# Substitutions in an antibody Fv against a DUF86 domain-containing protein

The target is a bacterial DUF86 domain-containing protein.

Target sequence: MDWPLIEQKLESLRRSIFRVKEKCPETAAGLAADYDAQDILSLNLTRAVQMCVDIGAHLVSDSKFPPPGTMGKTFDILCDVGIISADLAGRMKKAVGFRNIAVHNYESINWAIVFAIATTHIRDFEEFARAVSRLSDTH

Starting Fv, numbered sequentially along each chain: VH: QVQLVQSGAEVKKPGASVKVSCKASGYSLDMSLIHWVRQAPGQGLEWMGRINPEYFIIKYAPRLQDRVTMTRDTSTSTVYMELSSLRSEDTAVYYCARIAYSRRDDYWGQGTTVTVSS VL: DVVMTQSPLSLPVTLGQPASISCKSSQSLLAGDGNNALHWFQQRPGQSPRRLIYKASNRGSGVPDRFSGSGSGTDFTLKISRVEAEDVGVYYCMQNRYDTSTFGQGTRLEIK

Predicted structure:
């Protein structure tokens, strides 16, 4: 297990979360009208999802488990091994859905959904970071 | 074939401790989530806790957390459950199980009977 | 502190007839992905338990299709479409949505 690499990715994740919180407008309507905020939030939320997937993939690669076929399956394996709860795994899989839309279909983005991710569901990324930090602290 | 093989039956006096082993056969315990479940005579199943032996991640049932200790030896693919300060209501069959909640398969040990009597 | 309540606790059934077992949770088991973290286990006399249903409605490996699970949130049902002699045993629901897992009290299925 490469704990220095995991800590590096955790720090990158925390920076992306901070950037989202810092730049999120007061309202969903404000986000829908602000192209600069849209770019900052979509970029940093996409980065946050990618960091969680990369951390998860690294944690799973040290095991005898078959490699996950999708980003979402990484979180199923993390749940099956007790690193994250079933509830968190489910929420992280939804975040992958957003990332896929943001990467492949940017014009289809619903900014009200992005606002909800940036305000309410940002805690899911923080909870993931805490779960991974606890592993690093005990090794 | 995947199996979980538990240590043999134990008879203990009140106040003693018991340590039950659970050894994986046919696969490594790497990234396995192993549950401990007990069943008193004529009673239902009681979840005691779970361990990931690779990362040493443990959750105990709150009712038992002061008396139960889970450990592992990854070199022998074995997990252990130790219950201290035994009393007569701890008389039960103790099971270990590998349960993957997002996958179809589960595996259970054969059970270990622990009898606590004077 | 999630309490799992099963009913009935004793279920005598005539061979070939359907059986239905209810499980109620004190808190929602609906996880963020739309799946319910509710599982059903069977324990035949003298045997270790085995899982029949995972995530409320998915049959485990080697589980006959006469077993089905349904429900969402707090209310769940296990059904056996045609009870067979080998179905005698005790059935448990279990939740794993939260940090700890809990079992229901069990339902004893017997042949009349």
């Amino acid at each position: 297990m490469d704990w220095p690499l995991i800590e590096q990715k955790l720090e990158s994740l925390r920076r992306s979360i901070f950037r989202v919180k810092e730049k999120c407008p007061e309202t969903a309507a404000g986000l829908a009208a602000d192209y600069d905020a849209q770019d900052i939030l979509s970029l940093n939320l996409t980065r946050a999802v990618q960091m969680c997937v990369d951390i998860g993939a690294h944690l799973v690669s040290d095991s005898k488990f078959p490699p996950p076929g999708t980003m979402g399956k990484t979180f199923d394996i993390l749940c099956d091994v007790g690193i994250i709860s079933a509830d968190l795994a489910g929420r992280m899989k939804k975040a992958v859905g957003f990332r896929n839309i943001a990467v492949h279909n940017y014009e289809s983005i619903n900014w009200a959904i992005v606002f909800a991710i940036a305000t309410t569901h940002i805690r899911d990324f923080e909870e993931f970071a805490r779960a991974v930090s606890r592993l690093s602290d005990t090794h | 074939q995947v199996q979980l093989v538990q240590s043999g039956a134990e008879v203990k006096k009140p106040g003693a401790s018991v340590k039950v082993s659970c050894k994986a056969s046919g696969y490594s315990l790497d990234m396995s989530l192993i549950h401990w479940v007990r069943q008193a005579p004529g009673q239902g199943l009681e979840w005691m806790g779970r361990i990931n032996p690779e990362y040493f991640i443990i959750k105990y049932a709150p009712r038992l957390q002061d008396r139960v200790t889970m450990t592992r030896d990854t070199s022998t693919s074995t997990v252990y459950m130790e219950l201290s300060s035994l009393r007569s209501e701890d008389t039960a069959v103790y099971y270990c199980a590998r349960i993957a909640y997002s996958r179809r398969d589960d595996y259970w040990g054969q059970g270990t009977t622990v009898t606590v009597s004077s | 502190d999630v309490v799992m309540t099963q009913s009935p606790l004793s279920l005598p059934v005539t061979l070939g007839q359907p059986a239905s077992i209810s499980c109620k949770s004190s808190q929602s088991l609906l996880a963020g992905d739309g799946n319910n973290a509710l599982h059903w286990f069977q324990q035949r006399p003298g045997q270790s338990p085995r899982r029949l249903i995972y995530k409320a409605s998915n049959r485990g490996s080697g589980v006959p299709d006469r077993f089905s699970g349904s429900g969402s949130g707090t209310d769940f049902t296990l059904k056996i479409s045609r009870v067979e002699a080998e179905d005698v045993g005790v059935y448990y629901c279990m939740q794993n949505r939260y940090d700890t897992s809990t079992f229901g009290q069990g339902t004893r299925l017997e042949i009349k």

All structures and effects on binding here are computed estimates, untested by experiment.

## Heavy-chain E54K

Heavy-chain E54, in CDR-H2, only grazes target H139. Against the target, the E54K form is predicted to perform far better than the starting design. The lysine forms a salt bridge with target D62, so the gain probably comes from replacing an acid with a complementary charge near this loop. A few contacts elsewhere loosen, but E54K is carried forward as the running best.

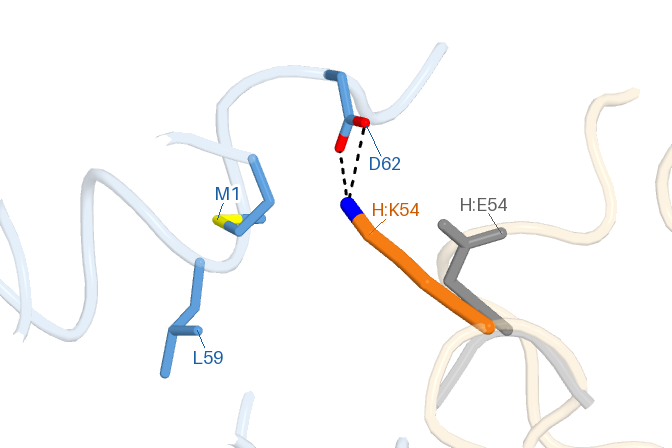
Heavy-chain E54K, with the old side chain in gray, the new one in orange, and target M1, L59 and D62 in blue. Each close-up shows one of several predicted models, with close polar atoms joined by dashes; the text counts only contacts that most of the models share.

## Heavy-chain L33D

Heavy-chain L33, in CDR-H1, rests against target V81. The L33D mutant is classed as strongly affinity-reducing in the prediction. Aspartate hardly reaches V81. Heavy-chain M31 also loses that residue, while heavy-chain Y55 gains it and loses target W3 and H139. A short, charged side chain probably suits neither the hydrophobic valine nor the acidic target D80 beside it.

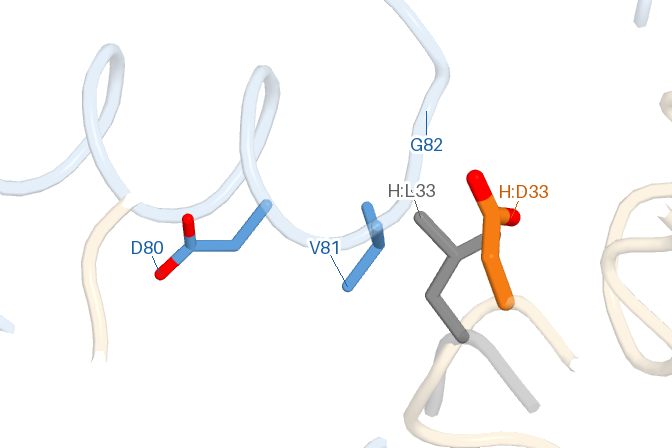
Heavy-chain L33D with target D80, V81 and G82.

## Heavy-chain L33Y

The same heavy-chain leucine, lying against target V81, becomes tyrosine. Within the binder, the L33Y change greatly decreases predicted affinity for the target. The model settles on no reliable binding arrangement, so there are no new contacts to interpret. The ring may be too bulky for a site that accommodates leucine.

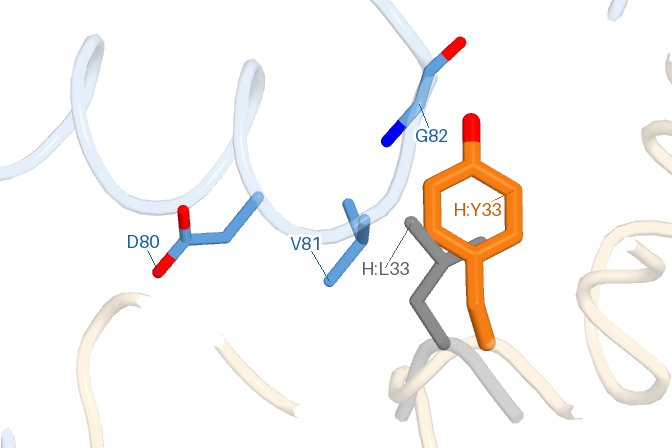
Heavy-chain L33Y with target D80, V81 and G82.

## Heavy-chain R103S

In the running best, heavy-chain R103 of CDR-H3 leans on target F65. The binder with R103S is predicted to be a comparable hit. Serine makes no lasting target contact, while neighboring heavy-chain S102 gains packing against target D80. The arginine's contact seems dispensable or easily offset, and the running best is unchanged.

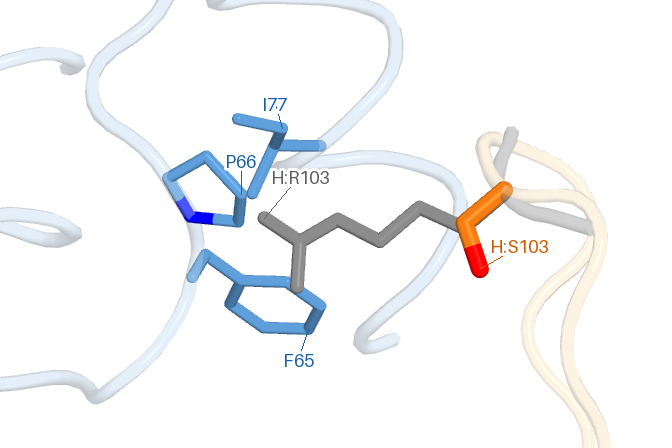
Heavy-chain R103S with target F65, P66 and I77.

## Heavy-chain M31F

Heavy-chain M31, in CDR-H1, touches target S63 and V81. The M31F form is expected to perform on a par with the running best. Phenylalanine keeps both partners and also reaches target L59, V60, F65 and I77. This largely nonpolar patch appears to accept either side chain, though the contacts do not explain why wider coverage brings no gain. Methionine stays.

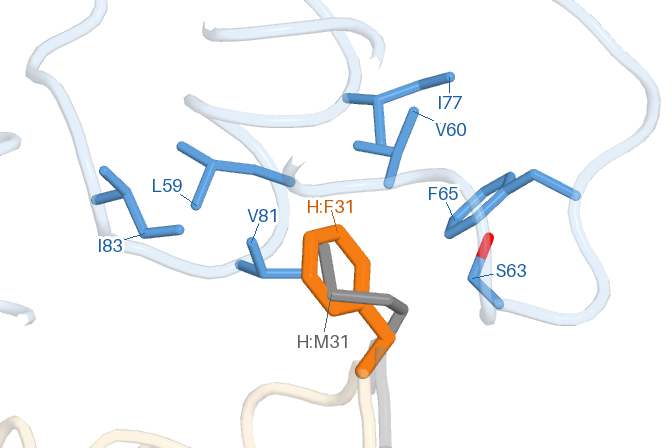
Heavy-chain M31F with target L59, V60, S63, F65, I77, V81 and I83.

## Heavy-chain I57L

Heavy-chain I57, in CDR-H2, sits against target I83 and L135. The computed classification of I57L is affinity-neutral. Leucine meets the same residues, with small packing changes elsewhere, which suggests that hydrophobic bulk matters more here than where the side chain branches. Isoleucine is retained.

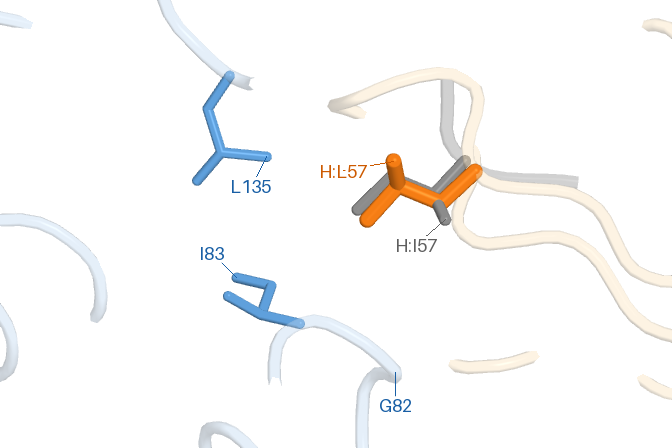
Heavy-chain I57L with target G82, I83 and L135.

## Heavy-chain S28N + Y55N

Heavy-chain S28, in CDR-H1, contacts target K64, and heavy-chain Y55, in CDR-H2, lies among target W3, I83, L135 and H139. Together, S28N + Y55N sharply decrease the binder's predicted affinity, and no dependable model of the complex emerges. Removing an aromatic ring from a mostly hydrophobic patch is a plausible cause, but this mutant alone cannot separate the substitutions. Neither is kept.

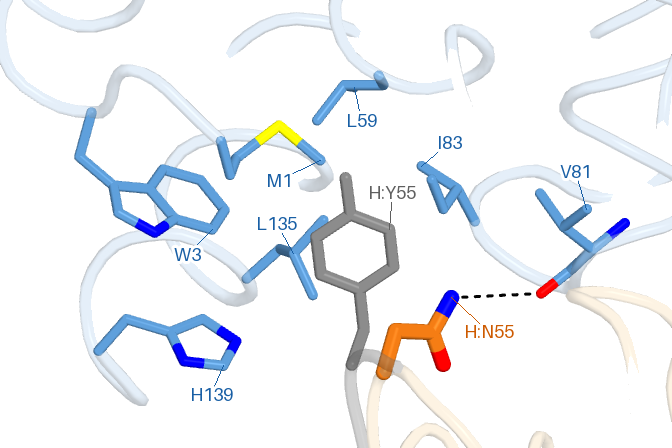
Heavy-chain Y55N with target M1, W3, L59, V81, I83, L135 and H139.

## Heavy-chain D30K

Heavy-chain D30, in CDR-H1, has only a glancing contact with target D62. The binder with D30K is predicted to be a weaker hit than the running best. The lysine finds no stable partner, and the contacts do not explain the loss. One possibility is that heavy-chain K54 already pairs with target D62, leaving another positive charge nearby poorly accommodated.

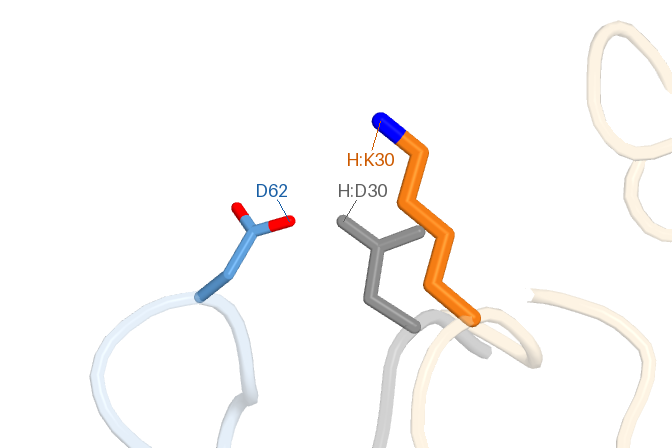
Heavy-chain D30K with target D62.

## Heavy-chain S28G + L33Y

Both substitutions fall in CDR-H1, where heavy-chain S28 meets target K64 and heavy-chain L33 meets target V81. The S28G + L33Y form is predicted to perform far worse than the running best. Glycine gives up the K64 contact. The new tyrosine lies against target V81 and G82, but heavy-chain Y55 loses target W3 and H139, as it does with L33D. Since L33Y fares very poorly alone, it could account for this result, perhaps by unsettling nearby packing.

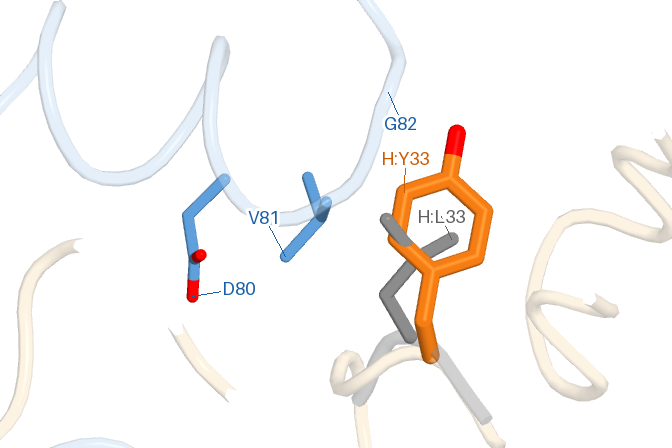
Heavy-chain L33Y in the double mutant, with target D80, V81 and G82.

## Heavy-chain S28N

Heavy-chain S28, which touches target K64, now changes alone. The S28N change leaves predicted affinity essentially unaltered and is not adopted. Asparagine merely brushes K64, so that contact appears to matter little. This points to heavy-chain Y55N as the likely source of the large loss with S28N + Y55N.

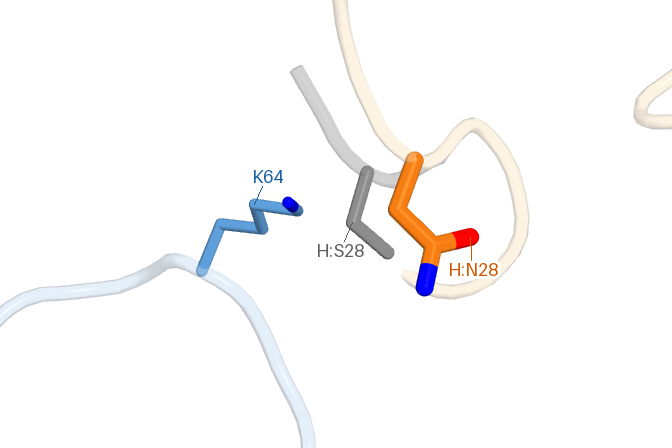
Heavy-chain S28N with target K64.

## Light-chain A31G

Light-chain A31, in CDR-L1, is in marginal contact with target A86 and D87. The prediction classes A31G as affinity-enhancing, and this mutant becomes the running best. Glycine itself has no persistent target contact. However, light-chain D33 now nestles against target G90 and K93, and heavy-chain L33 regains target G82. Light-chain G32 loses a backbone hydrogen bond to target D87, and heavy-chain S28 leaves target K64. The benefit is probably indirect, arising from a change in how the loop sits.

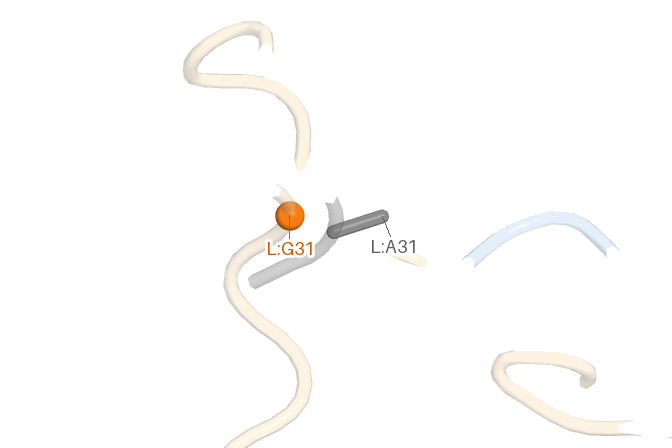
Light-chain A31G, with the old binder superimposed on the new pose and no target residue near enough to draw.

## Heavy-chain K54Y + S102N

Heavy-chain K54 holds the salt bridge to target D62, while heavy-chain S102, in CDR-H3, hydrogen-bonds to target D80 through both backbone and side chain. The K54Y + S102N form is expected to perform worse than the running best.

Tyrosine lies against target D62 and hydrogen-bonds to it. Asparagine keeps the bonds to target D80, adds one to the backbone of target D76, and presses against both residues. The binder also shifts, with heavy-chain Y55 leaving target W3 as other contacts form. Losing the charge pair may outweigh the additions, although neither substitution is tested alone.

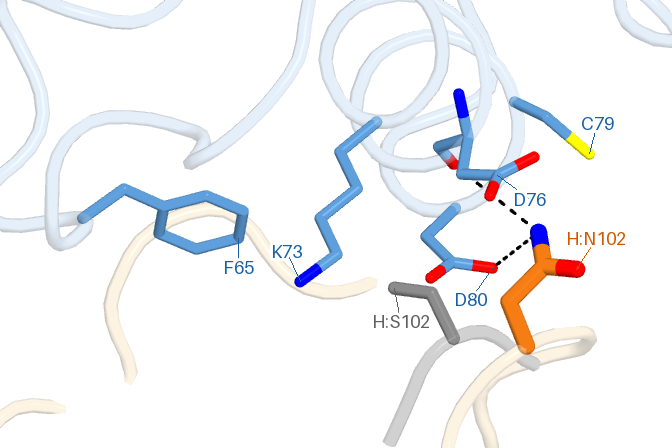
Heavy-chain S102N with target F65, K73, D76, C79 and D80.

## Light-chain T100Y

Light-chain T100, in CDR-L3, has no consistent contact with the target. The binder with T100Y is modeled as a hit comparable to the running best. Tyrosine does not engage the target either, probably because the position lies outside the binding surface. Threonine stays.

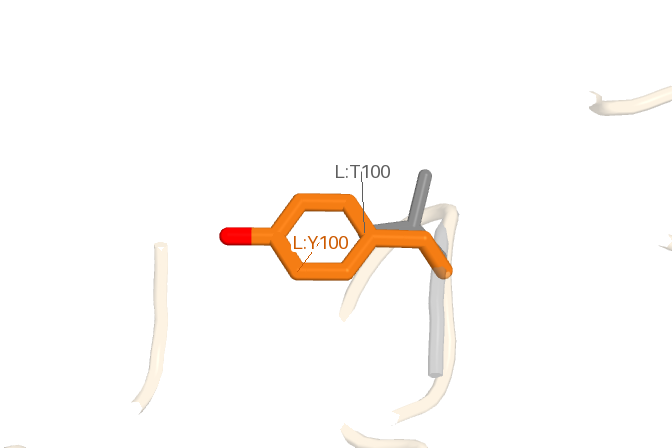
Light-chain T100Y, with no target residue near enough to draw.

## Light-chain D33I

Light-chain D33, in CDR-L1, forms a salt bridge with target K93 and a backbone-to-backbone hydrogen bond with target G90, and fits against both. It also lies near the like charge of target D76. The D33I mutant is classed as affinity-reducing in the prediction. Isoleucine maintains none of these contacts, so any relief from repulsion seems too small to pay for losing the polar interactions.

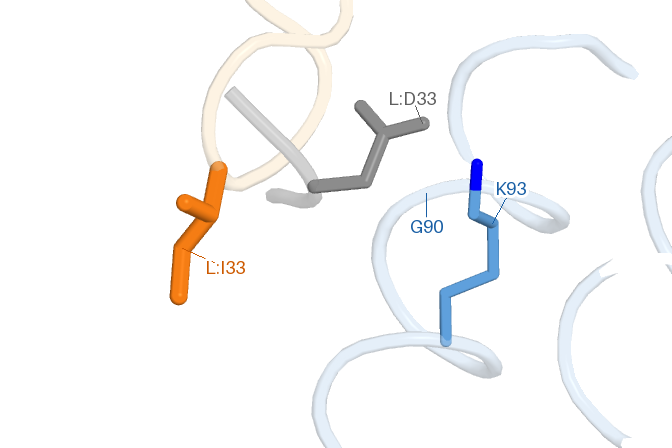
Light-chain D33I with target G90 and K93.

## Light-chain G31L + R97F

Light-chain G31 has no regular partner on the target. Light-chain R97, in CDR-L3, lies along target D87, forms a salt bridge with it, and makes backbone-to-backbone hydrogen bonds with target A86 and D87. The G31L + R97F change increases predicted affinity, and both substitutions enter the running best.

Leucine now rests on target A86. Phenylalanine keeps the packing and backbone bond with target D87, but loses the salt bridge and the bond to A86. Added nonpolar contact with this helix may more than repay those losses, though the credit cannot be divided. The result also cautions against reading A31G as a need for a small residue.

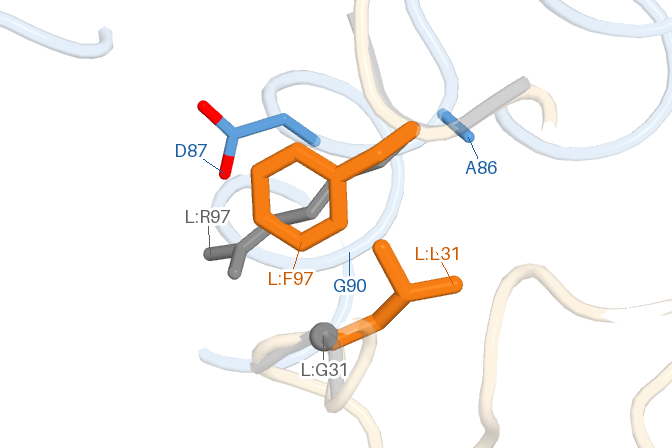
Light-chain G31L + R97F with target A86, D87 and G90.

## Light-chain G32T

Light-chain G32, in CDR-L1, skims target G90, R91 and K94. The binder with G32T is predicted to be about as strong a hit as the running best. Threonine makes closer contact with R91 and K94, but touching such long, flexible side chains may contribute little. Glycine is retained.

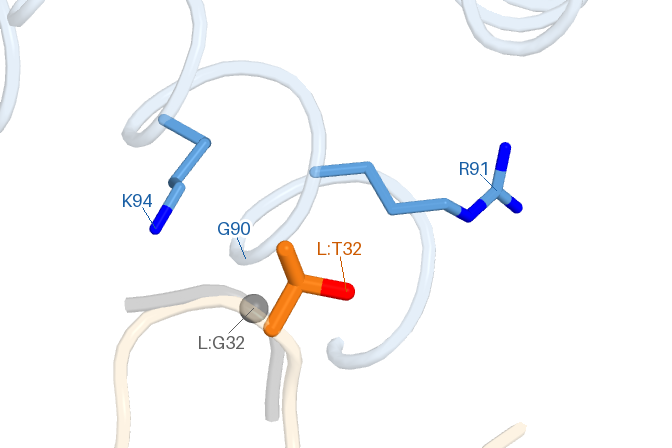
Light-chain G32T with target G90, R91 and K94.

## Heavy-chain E54K with light-chain A31L + R97F

The best design overall carries heavy-chain E54K and light-chain A31L + R97F, with light-chain position 31 passing through glycine on the way. It is predicted to bind far better than the starting design, and its interface is modeled with confidence.

Final Fv: VH: QVQLVQSGAEVKKPGASVKVSCKASGYSLDMSLIHWVRQAPGQGLEWMGRINPKYFIIKYAPRLQDRVTMTRDTSTSTVYMELSSLRSEDTAVYYCARIAYSRRDDYWGQGTTVTVSS VL: DVVMTQSPLSLPVTLGQPASISCKSSQSLLLGDGNNALHWFQQRPGQSPRRLIYKASNRGSGVPDRFSGSGSGTDFTLKISRVEAEDVGVYYCMQNFYDTSTFGQGTRLEIK

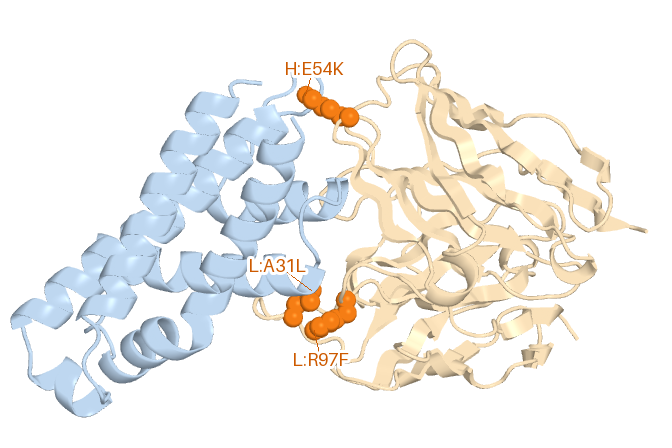
The final complex, with the target in pale blue, the binder in pale orange, and side chains that differ from the start as orange spheres.

## What this target wants from a binder

The predictions favor a hydrophobic heavy-chain center. Leucine at position 33 covers target D80, V81 and G82, and aromatic Y55 appears important against target W3, I83, L135 and H139. Heavy-chain position 31 accepts methionine or phenylalanine, and position 57 accepts isoleucine or leucine.

Around this center, they favor well-placed polar groups: heavy-chain K54 opposite target D62, and light-chain D33 opposite target K93. Hydrogen bonds from heavy-chain N52 to target V81, and from heavy-chain Y101 and S102 to target D80, appear in both the starting and final designs, though their value is not isolated. At target A86 and D87, light-chain L31 and F97 are favored as a pair.

The predictions argue against aspartate or tyrosine at heavy-chain 33, lysine at heavy-chain 30, heavy-chain K54Y + S102N, isoleucine at light-chain 33 and, by inference, removing the heavy-chain Y55 ring. Single substitutions at heavy-chain 28 and 103 and light-chain 32 and 100 make little difference, and extra contact alone does not reliably improve predicted binding.